The nanobody covered a largely strand-built face of a YgiT-type zinc finger domain-containing protein from Desulfonatronovibrionaceae, along with neighbouring cysteine-bearing loops and part of a helix. Every structure and binding effect described here was computed rather than measured.

Target sequence: MKCHVCGGRMDSIRSDLPFKLDQHKIIVVKDMPVEQCQSCYEFLIQDPVMEYLDCLLDSVDSGIELEVRRFAA

Starting nanobody: QVQLQESGGGLVQAGGSLRLSCAKSGRPRLIIAMGWFRQAPGKEREFVAAIQEFNGSPNYADSVKGRFTILRDKGMNTAYLQMNSLEPEDTAVYYCAAQGLERGSSGFQFFWGQGTQVTVSS

Co-folded model of the target and the binder:
């Protein structure tokens, strides 16, 4: 599959991603399945994965400043 | 809103050097990478270089390998493009780009700067 931005090769990978919720809270999602361009590093994320991420990021737990969660298939 | 501002463009003679800078502002949920694209008159915009946020891994178009170096400061608020051994064919508008997830966005997207002109005279 070719990258729509630069025409490079897209590969399926698993990546660990730290998301900032605000100045004081970070959620790290480990082993997240993404497509990434090997030239310009563009991510493409399939709808079910993005839906999971949206739910996680919107479900704010007061009192937790750092959370680490492994993506479950 | 993520915004990108380029600087450092200008006129230089062949064989010379320039350093471009790109400052990123805003508070995205995540930035994956920053990079540079360029567009010469009458041509399509082309990839030049990119650097991955987490590990600092750079990648380059074949046409610039060995002559250009992409760098970042710690914290990934600024990316640089060191351009050495410039040739007239490097003449273009150079665009800073970033890829990431904006707050409230339905997905990952590219963010683009306004561009800075680089002119290499022979």
């Amino acid at each position: 599959m070719k990258c729509h931005v630069c025409g490079g090769r897209m590969d399926s990978i698993r990546s660990d991603l730290p998301f900032k919720l605000d100045q004081h809270k970070i959620i790290v999602v480990k082993d997240m399945p993404v497509e990434q361009c090997q030239s310009c590093y563009e991510f493409l994320i399939q709808d079910p994965v993005m839906e999971y991420l949206d739910c996680l990021l919107d479900s704010v737990d007061s009192g937790i400043e750092l959370e680490v969660r492994r993506f479950a298939a | 809103q993520v915004q990108l501002q380029e600087s450092g463009g200008g006129l230089v003679q062949a064989g010379g050097s320039l350093r471009l800078s790109c400052a990123k502002s805003g508070r995205p949920r995540l930035i994956i990478a920053m990079g540079w694209f360029r567009q010469a008159p009458g041509k399509e915009r082309e990839f030049v270089a990119a650097i991955q946020e987490f590990n600092g891994s750079p990648n380059y178009a074949d046409s610039v390998k060995g002559r250009f170096t992409i760098l970042r400061d710690k914290g990934m608020n600024t990316a640089y493009l060191q351009m050495n051994s410039l040739e007239p064919e490097d003449t273009a508008v150079y665009y800073c780009a970033a890829q990431g997830l904006e707050r409230g966005s339905s997905g990952f997207q590219f963010f683009w700067g306004q561009g800075t002109q680089v002119t290499v005279s022979s």

Residues are numbered sequentially along each chain, not by an antibody scheme. All substitutions were in the binder, and each mutant was built on and compared with the best design so far.

## Mutant 1

With Q99→N/F110→W, both in CDR3, computed binding went up sharply. W110 kept the phenylalanine's contacts with target V5, C40 and E42 and added a hydrogen bond to E42, which an indole NH can donate and a phenyl ring cannot. The shorter N99 still touched target E42 and hydrogen-bonded to the F43 backbone, but no longer lay against F43. Their contributions were not separated, and both were carried forward.

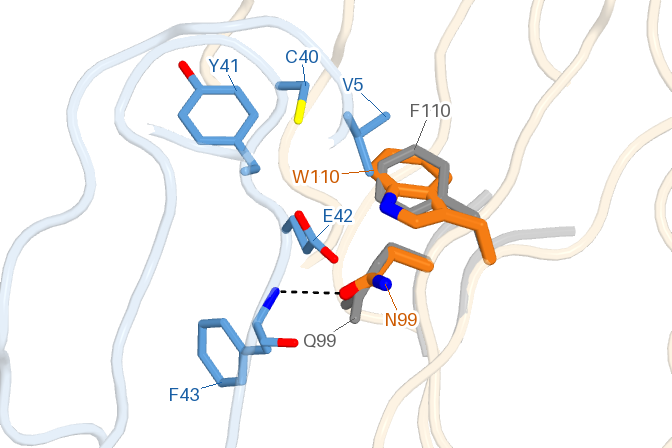
Q99→N/F110→W beside target V5, C40, E42 and F43, with old side chains gray, new ones orange and target residues blue. Here and below, any dashes link polar atoms that lie close in one sampled model; the text goes by what most predictions agree on, which may be fewer bonds.

## Mutant 2

A50→W/S106→D was predicted to be very harmful, and no reliable complex emerged. Binder A50 in CDR2 had sat against target C40 and Y41, where tryptophan may not fit. S106 in CDR3 had only grazed target M50, although a charge there could also have contributed.

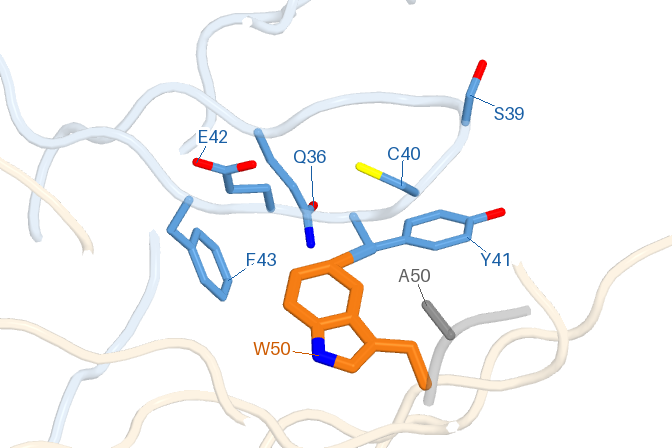
A50→W near target C40 and Y41.

## Mutant 3

The modelled interface deteriorated markedly with L30→F/I51→V. In CDR1, F30 retained the leucine's contacts with target L17, P18 and F19 and also reached F43, while CDR2 position 51 stayed at the fringe of target Y41. Binder N59 lost its hydrogen bond to the target Q38 backbone, so the bulkier ring may have shifted the fit.

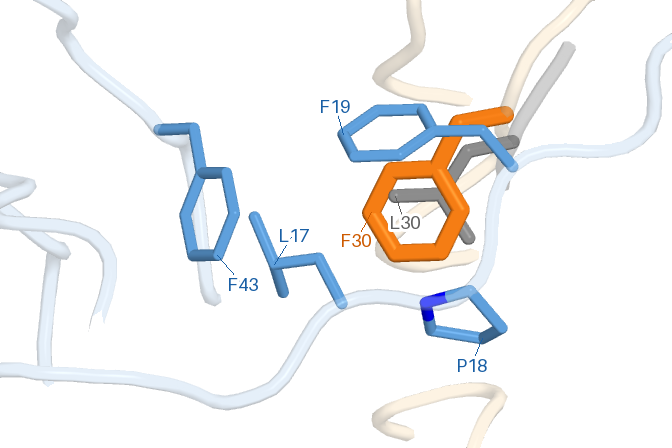
L30→F among target L17, P18, F19 and F43.

## Mutant 4

W110→I lowered computed binding. Isoleucine still met target V5 and E42 but lost the C40 contact and the hydrogen bond to E42. Hydrophobic character alone was apparently no replacement for the broad indole ring.

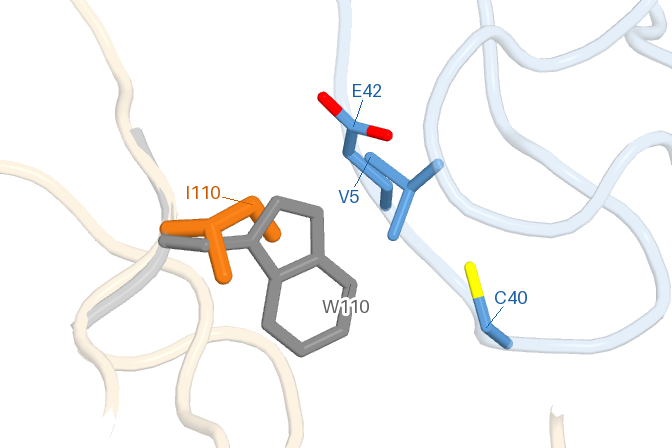
W110→I with target V5, C40 and E42.

## Mutant 5

I51→V alone was predicted to be harmless, with no clear gain, and was not retained. Either side chain only skimmed target Y41. This pointed to L30→F as the likely liability in mutant 3.

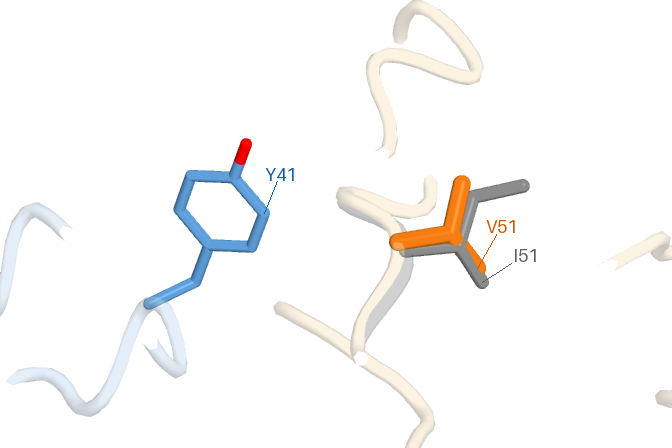
I51→V next to target Y41.

## Mutant 6

Computed binding fell steeply with the CDR3 pair R103→Y/F108→L. Y103 exchanged a salt bridge with target D22 for contacts with K20 and L21, including a hydrogen bond to the K20 backbone. L108 still touched target F43 and I45, though with a smaller, non-aromatic surface. Binder A33 and N59 also lost contact with target Y41 and S39, respectively. Neither substitution could be singled out.

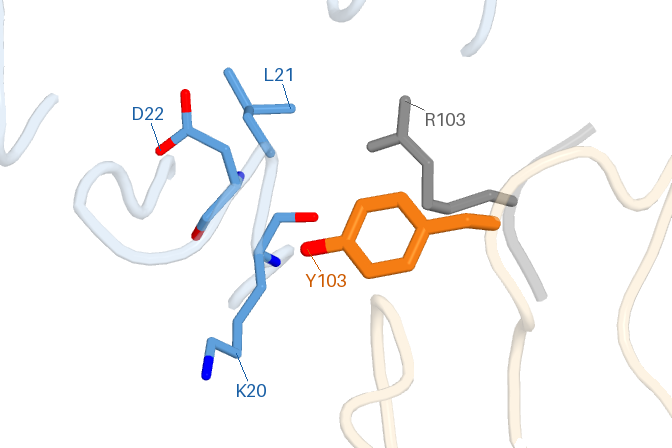
R103→Y beside target K20, L21 and D22.

## Mutant 7

R27→Y/S106→L left the modelled interface about as good as before and was set aside. Binder R27 in CDR1 had lacked a stable partner, whereas tyrosine lay against target K20, D22 and Q23 and hydrogen-bonded to the D22 and Q23 backbone. L106 remained marginal to target M50. The added contacts brought no evident net benefit.

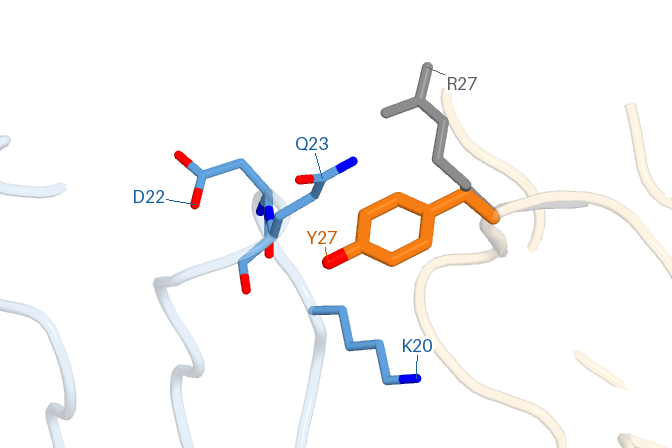
R27→Y near target K20, D22 and Q23.

## Mutant 8

I31→L/R103→P was predicted to be helpful and became the best design so far. Position 31 in CDR1 made no lasting target contact in either form, and proline gave up the salt bridge to target D22 without replacing it. The contacts did not explain the gain, though proline might have stiffened CDR3 favorably. The dispensable salt bridge made F108→L the stronger suspect in mutant 6.

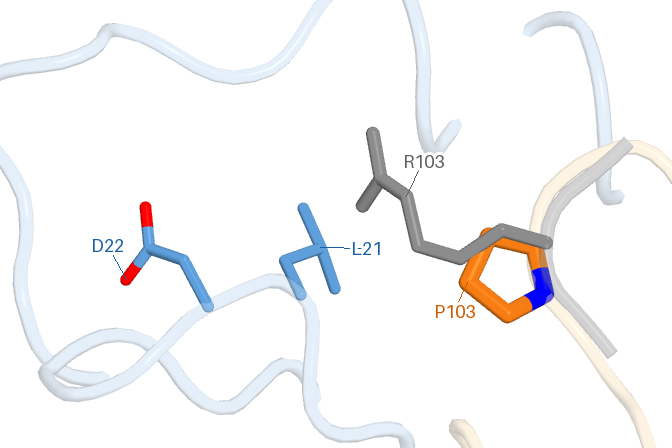
R103→P alongside target L21 and D22.

## Mutant 9

Q52→K/W110→E drove computed binding far down. K52 in CDR2 stayed against target Y41 but lost the glutamine's hydrogen bond to Q36. E110 gained a hydrogen bond to target H4, yet left C40 and placed a negative charge near E42. Repulsion and the missing ring were plausible causes, alongside the change at 52.

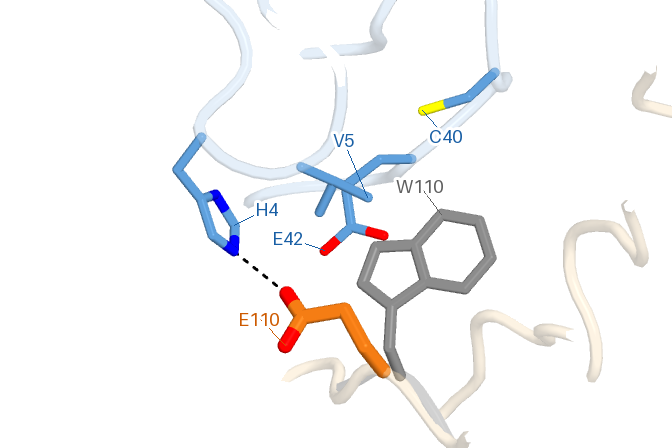
W110→E with target H4, V5, C40 and E42.

## Mutant 10

With G107→M in CDR3, the modelled interface deteriorated. Glycine had lightly brushed target I45 and M50, and methionine found no consistent partner. Binder R29 moved from target L57 to F19 and L21. The loop may have needed glycine's flexibility or small size.

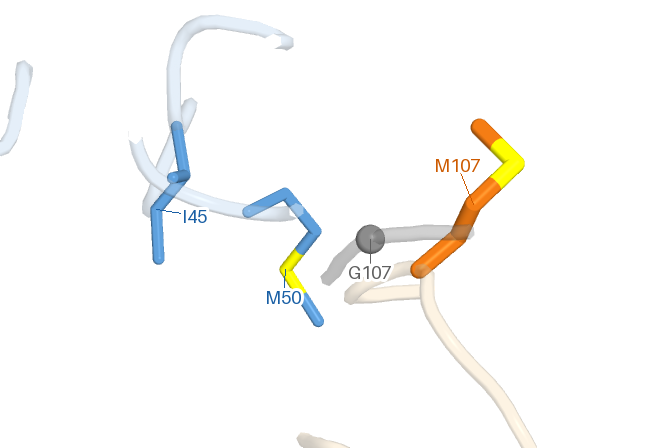
G107→M near target I45 and M50.

## Mutant 11

L30→I/S106→Q was predicted to be strongly harmful. I30 touched the same target residues, L17, P18 and F19, and Q106 remained peripheral to M50, so the contacts offered no explanation. Since position 106 had accepted leucine, a poorer fit of the β-branched isoleucine was a reasonable but unproven cause.

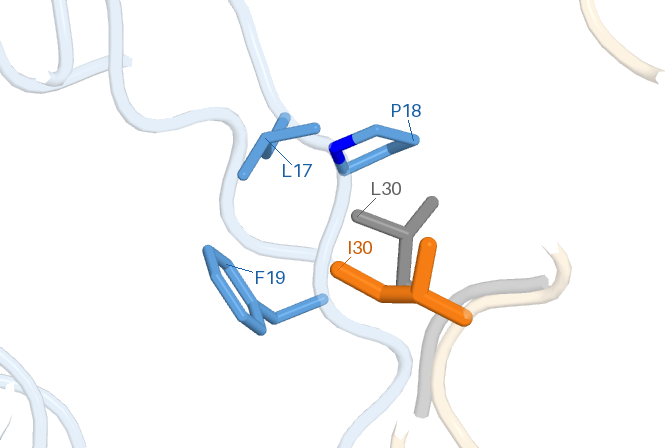
L30→I against target L17, P18 and F19.

## Mutant 12

For P58→T/L101→G, computed binding dropped heavily, and the binder could not be placed with confidence. Binder L101 in CDR3 had spanned target F19 and M50, whereas P58 in CDR2 had little contact with Y41. Removing the hydrophobic side chain probably mattered more, although both substitutions could have loosened their loops.

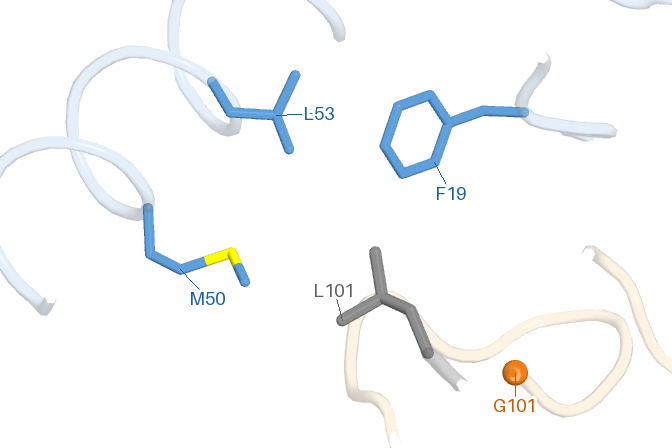
L101→G beside target F19, M50 and L53.

## Mutant 13

R27→Y/I51→V left computed binding essentially unchanged and was not kept. Tyrosine removed a positive charge from the vicinity of target K20 but this time formed no persistent contact, and V51 stayed on the edge of Y41. Both positions appeared tolerant.

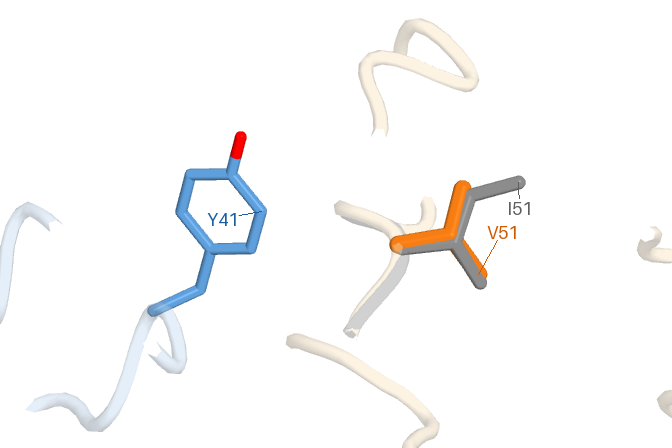
I51→V at target Y41.

## Mutant 14

The modelled interface deteriorated severely under L30→I/F108→K, leaving no dependable pose. Binder L30 had rested on target L17, P18 and F19, and F108 on F43 and I45. A charged lysine would suit the latter hydrophobic patch poorly, but isoleucine at 30 was already suspect.

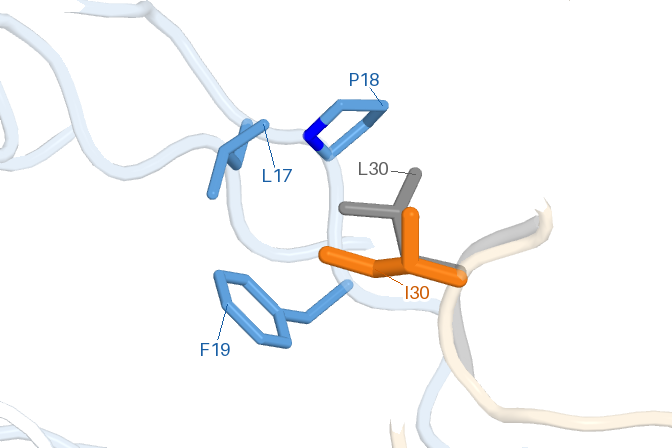
L30→I with target L17, P18 and F19.

## Mutant 15

L30→R/N59→L was predicted to be highly harmful and gave no trustworthy binding geometry. Arginine introduced charge where leucine had met nonpolar target L17, P18 and F19. Binder N59 in CDR2 had touched target Y41 and hydrogen-bonded to the Q38 and S39 backbone, bonds a leucine side chain cannot form. Either change could have sufficed.

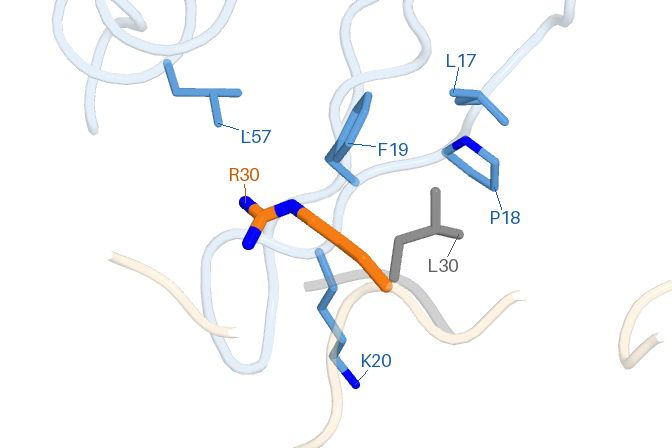
L30→R laid onto the earlier design's pose, near target L17, P18, F19, K20 and L57.

## Mutant 16

The CDR3 substitutions N99→H/S105→Y were predicted to be harmless but offered no advantage and were dropped. H99 preserved the target E42 contact and the hydrogen bond to the F43 backbone, and also leaned on F43. Y105 lost serine's faint contact with target M50. Position 99 seemed to accept different polar side chains.

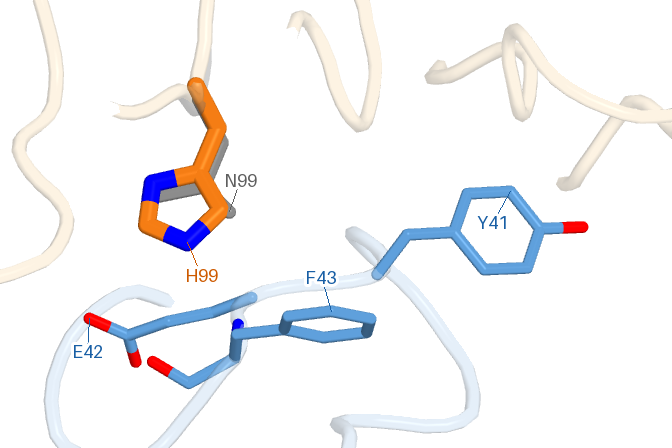
N99→H near target Y41, E42 and F43.

## Mutant 17

F108→Y alone sent computed binding down sharply, with no credible pose remaining. The phenylalanine had nestled against target F43 and I45. Tyrosine adds only a hydroxyl, which suggested a snug, nonpolar site with neither room nor a partner for it.

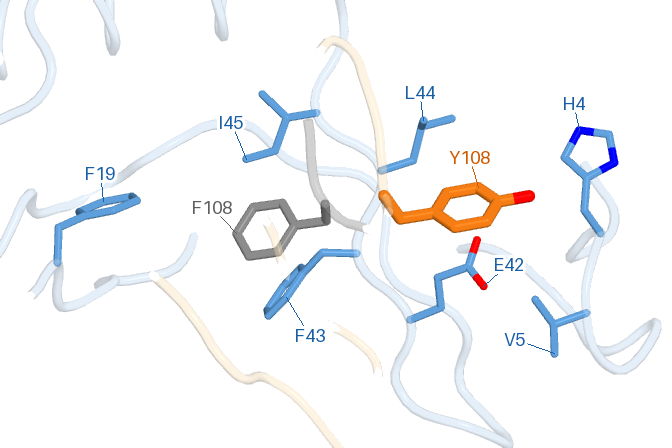
F108→Y amid target V5, F19, F43 and I45.

## Mutant 18

With I32→A in CDR1, the modelled interface improved, and the substitution was kept. Alanine still touched target F43, which binder L30 now reached too. Binder F37 gained contact with target C6, while S57 lost a backbone hydrogen bond to Y41. The smaller side chain may have let CDR1 settle more closely around F43.

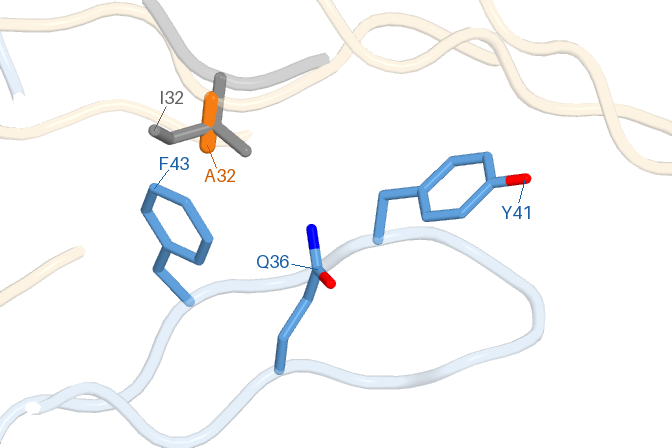
I32→A beside target Q36, Y41 and F43.

## Final design

Mutant 18 was the best overall, combining I31→L/I32→A/Q99→N/R103→P/F110→W. Its computed binding was far above that of the starting nanobody, and its interface was predicted with confidence.

Final sequence: QVQLQESGGGLVQAGGSLRLSCAKSGRPRLLAAMGWFRQAPGKEREFVAAIQEFNGSPNYADSVKGRFTILRDKGMNTAYLQMNSLEPEDTAVYYCAANGLEPGSSGFQWFWGQGTQVTVSS

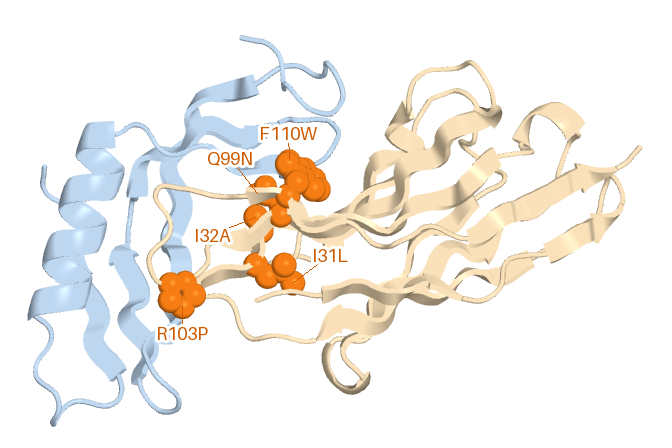
The final complex, with the target pale blue, the binder pale orange and side chains that differ from the start as orange spheres.

## What the predictions favor

The predictions favor closely fitted nonpolar side chains over the target's hydrophobic face: binder L30 on target L17, P18, F19 and F43, a small residue at 32 beside F43, L101 on F19 and M50, and F108 on F43 and I45. At target V5, C40 and E42 they favor tryptophan at 110, with framework F37, F47 and W112 covering the surrounding loops.

Polar anchors complete the interface: binder Q52 to target Q36, N59 to the S39 backbone, asparagine or histidine at 99 to the F43 backbone, and R29 to the K20 backbone. Binder positions 27 and 51 appear permissive, and a salt bridge to target D22 appears unnecessary.

Single substitutions argue against tyrosine at 108, isoleucine at 110 and methionine at 107. Paired ones argue less directly against replacing L30, adding bulk at 50, removing the side chain at 101, and placing charge at 108 or an acid near target E42. Extra contacts alone did not reliably raise predicted binding.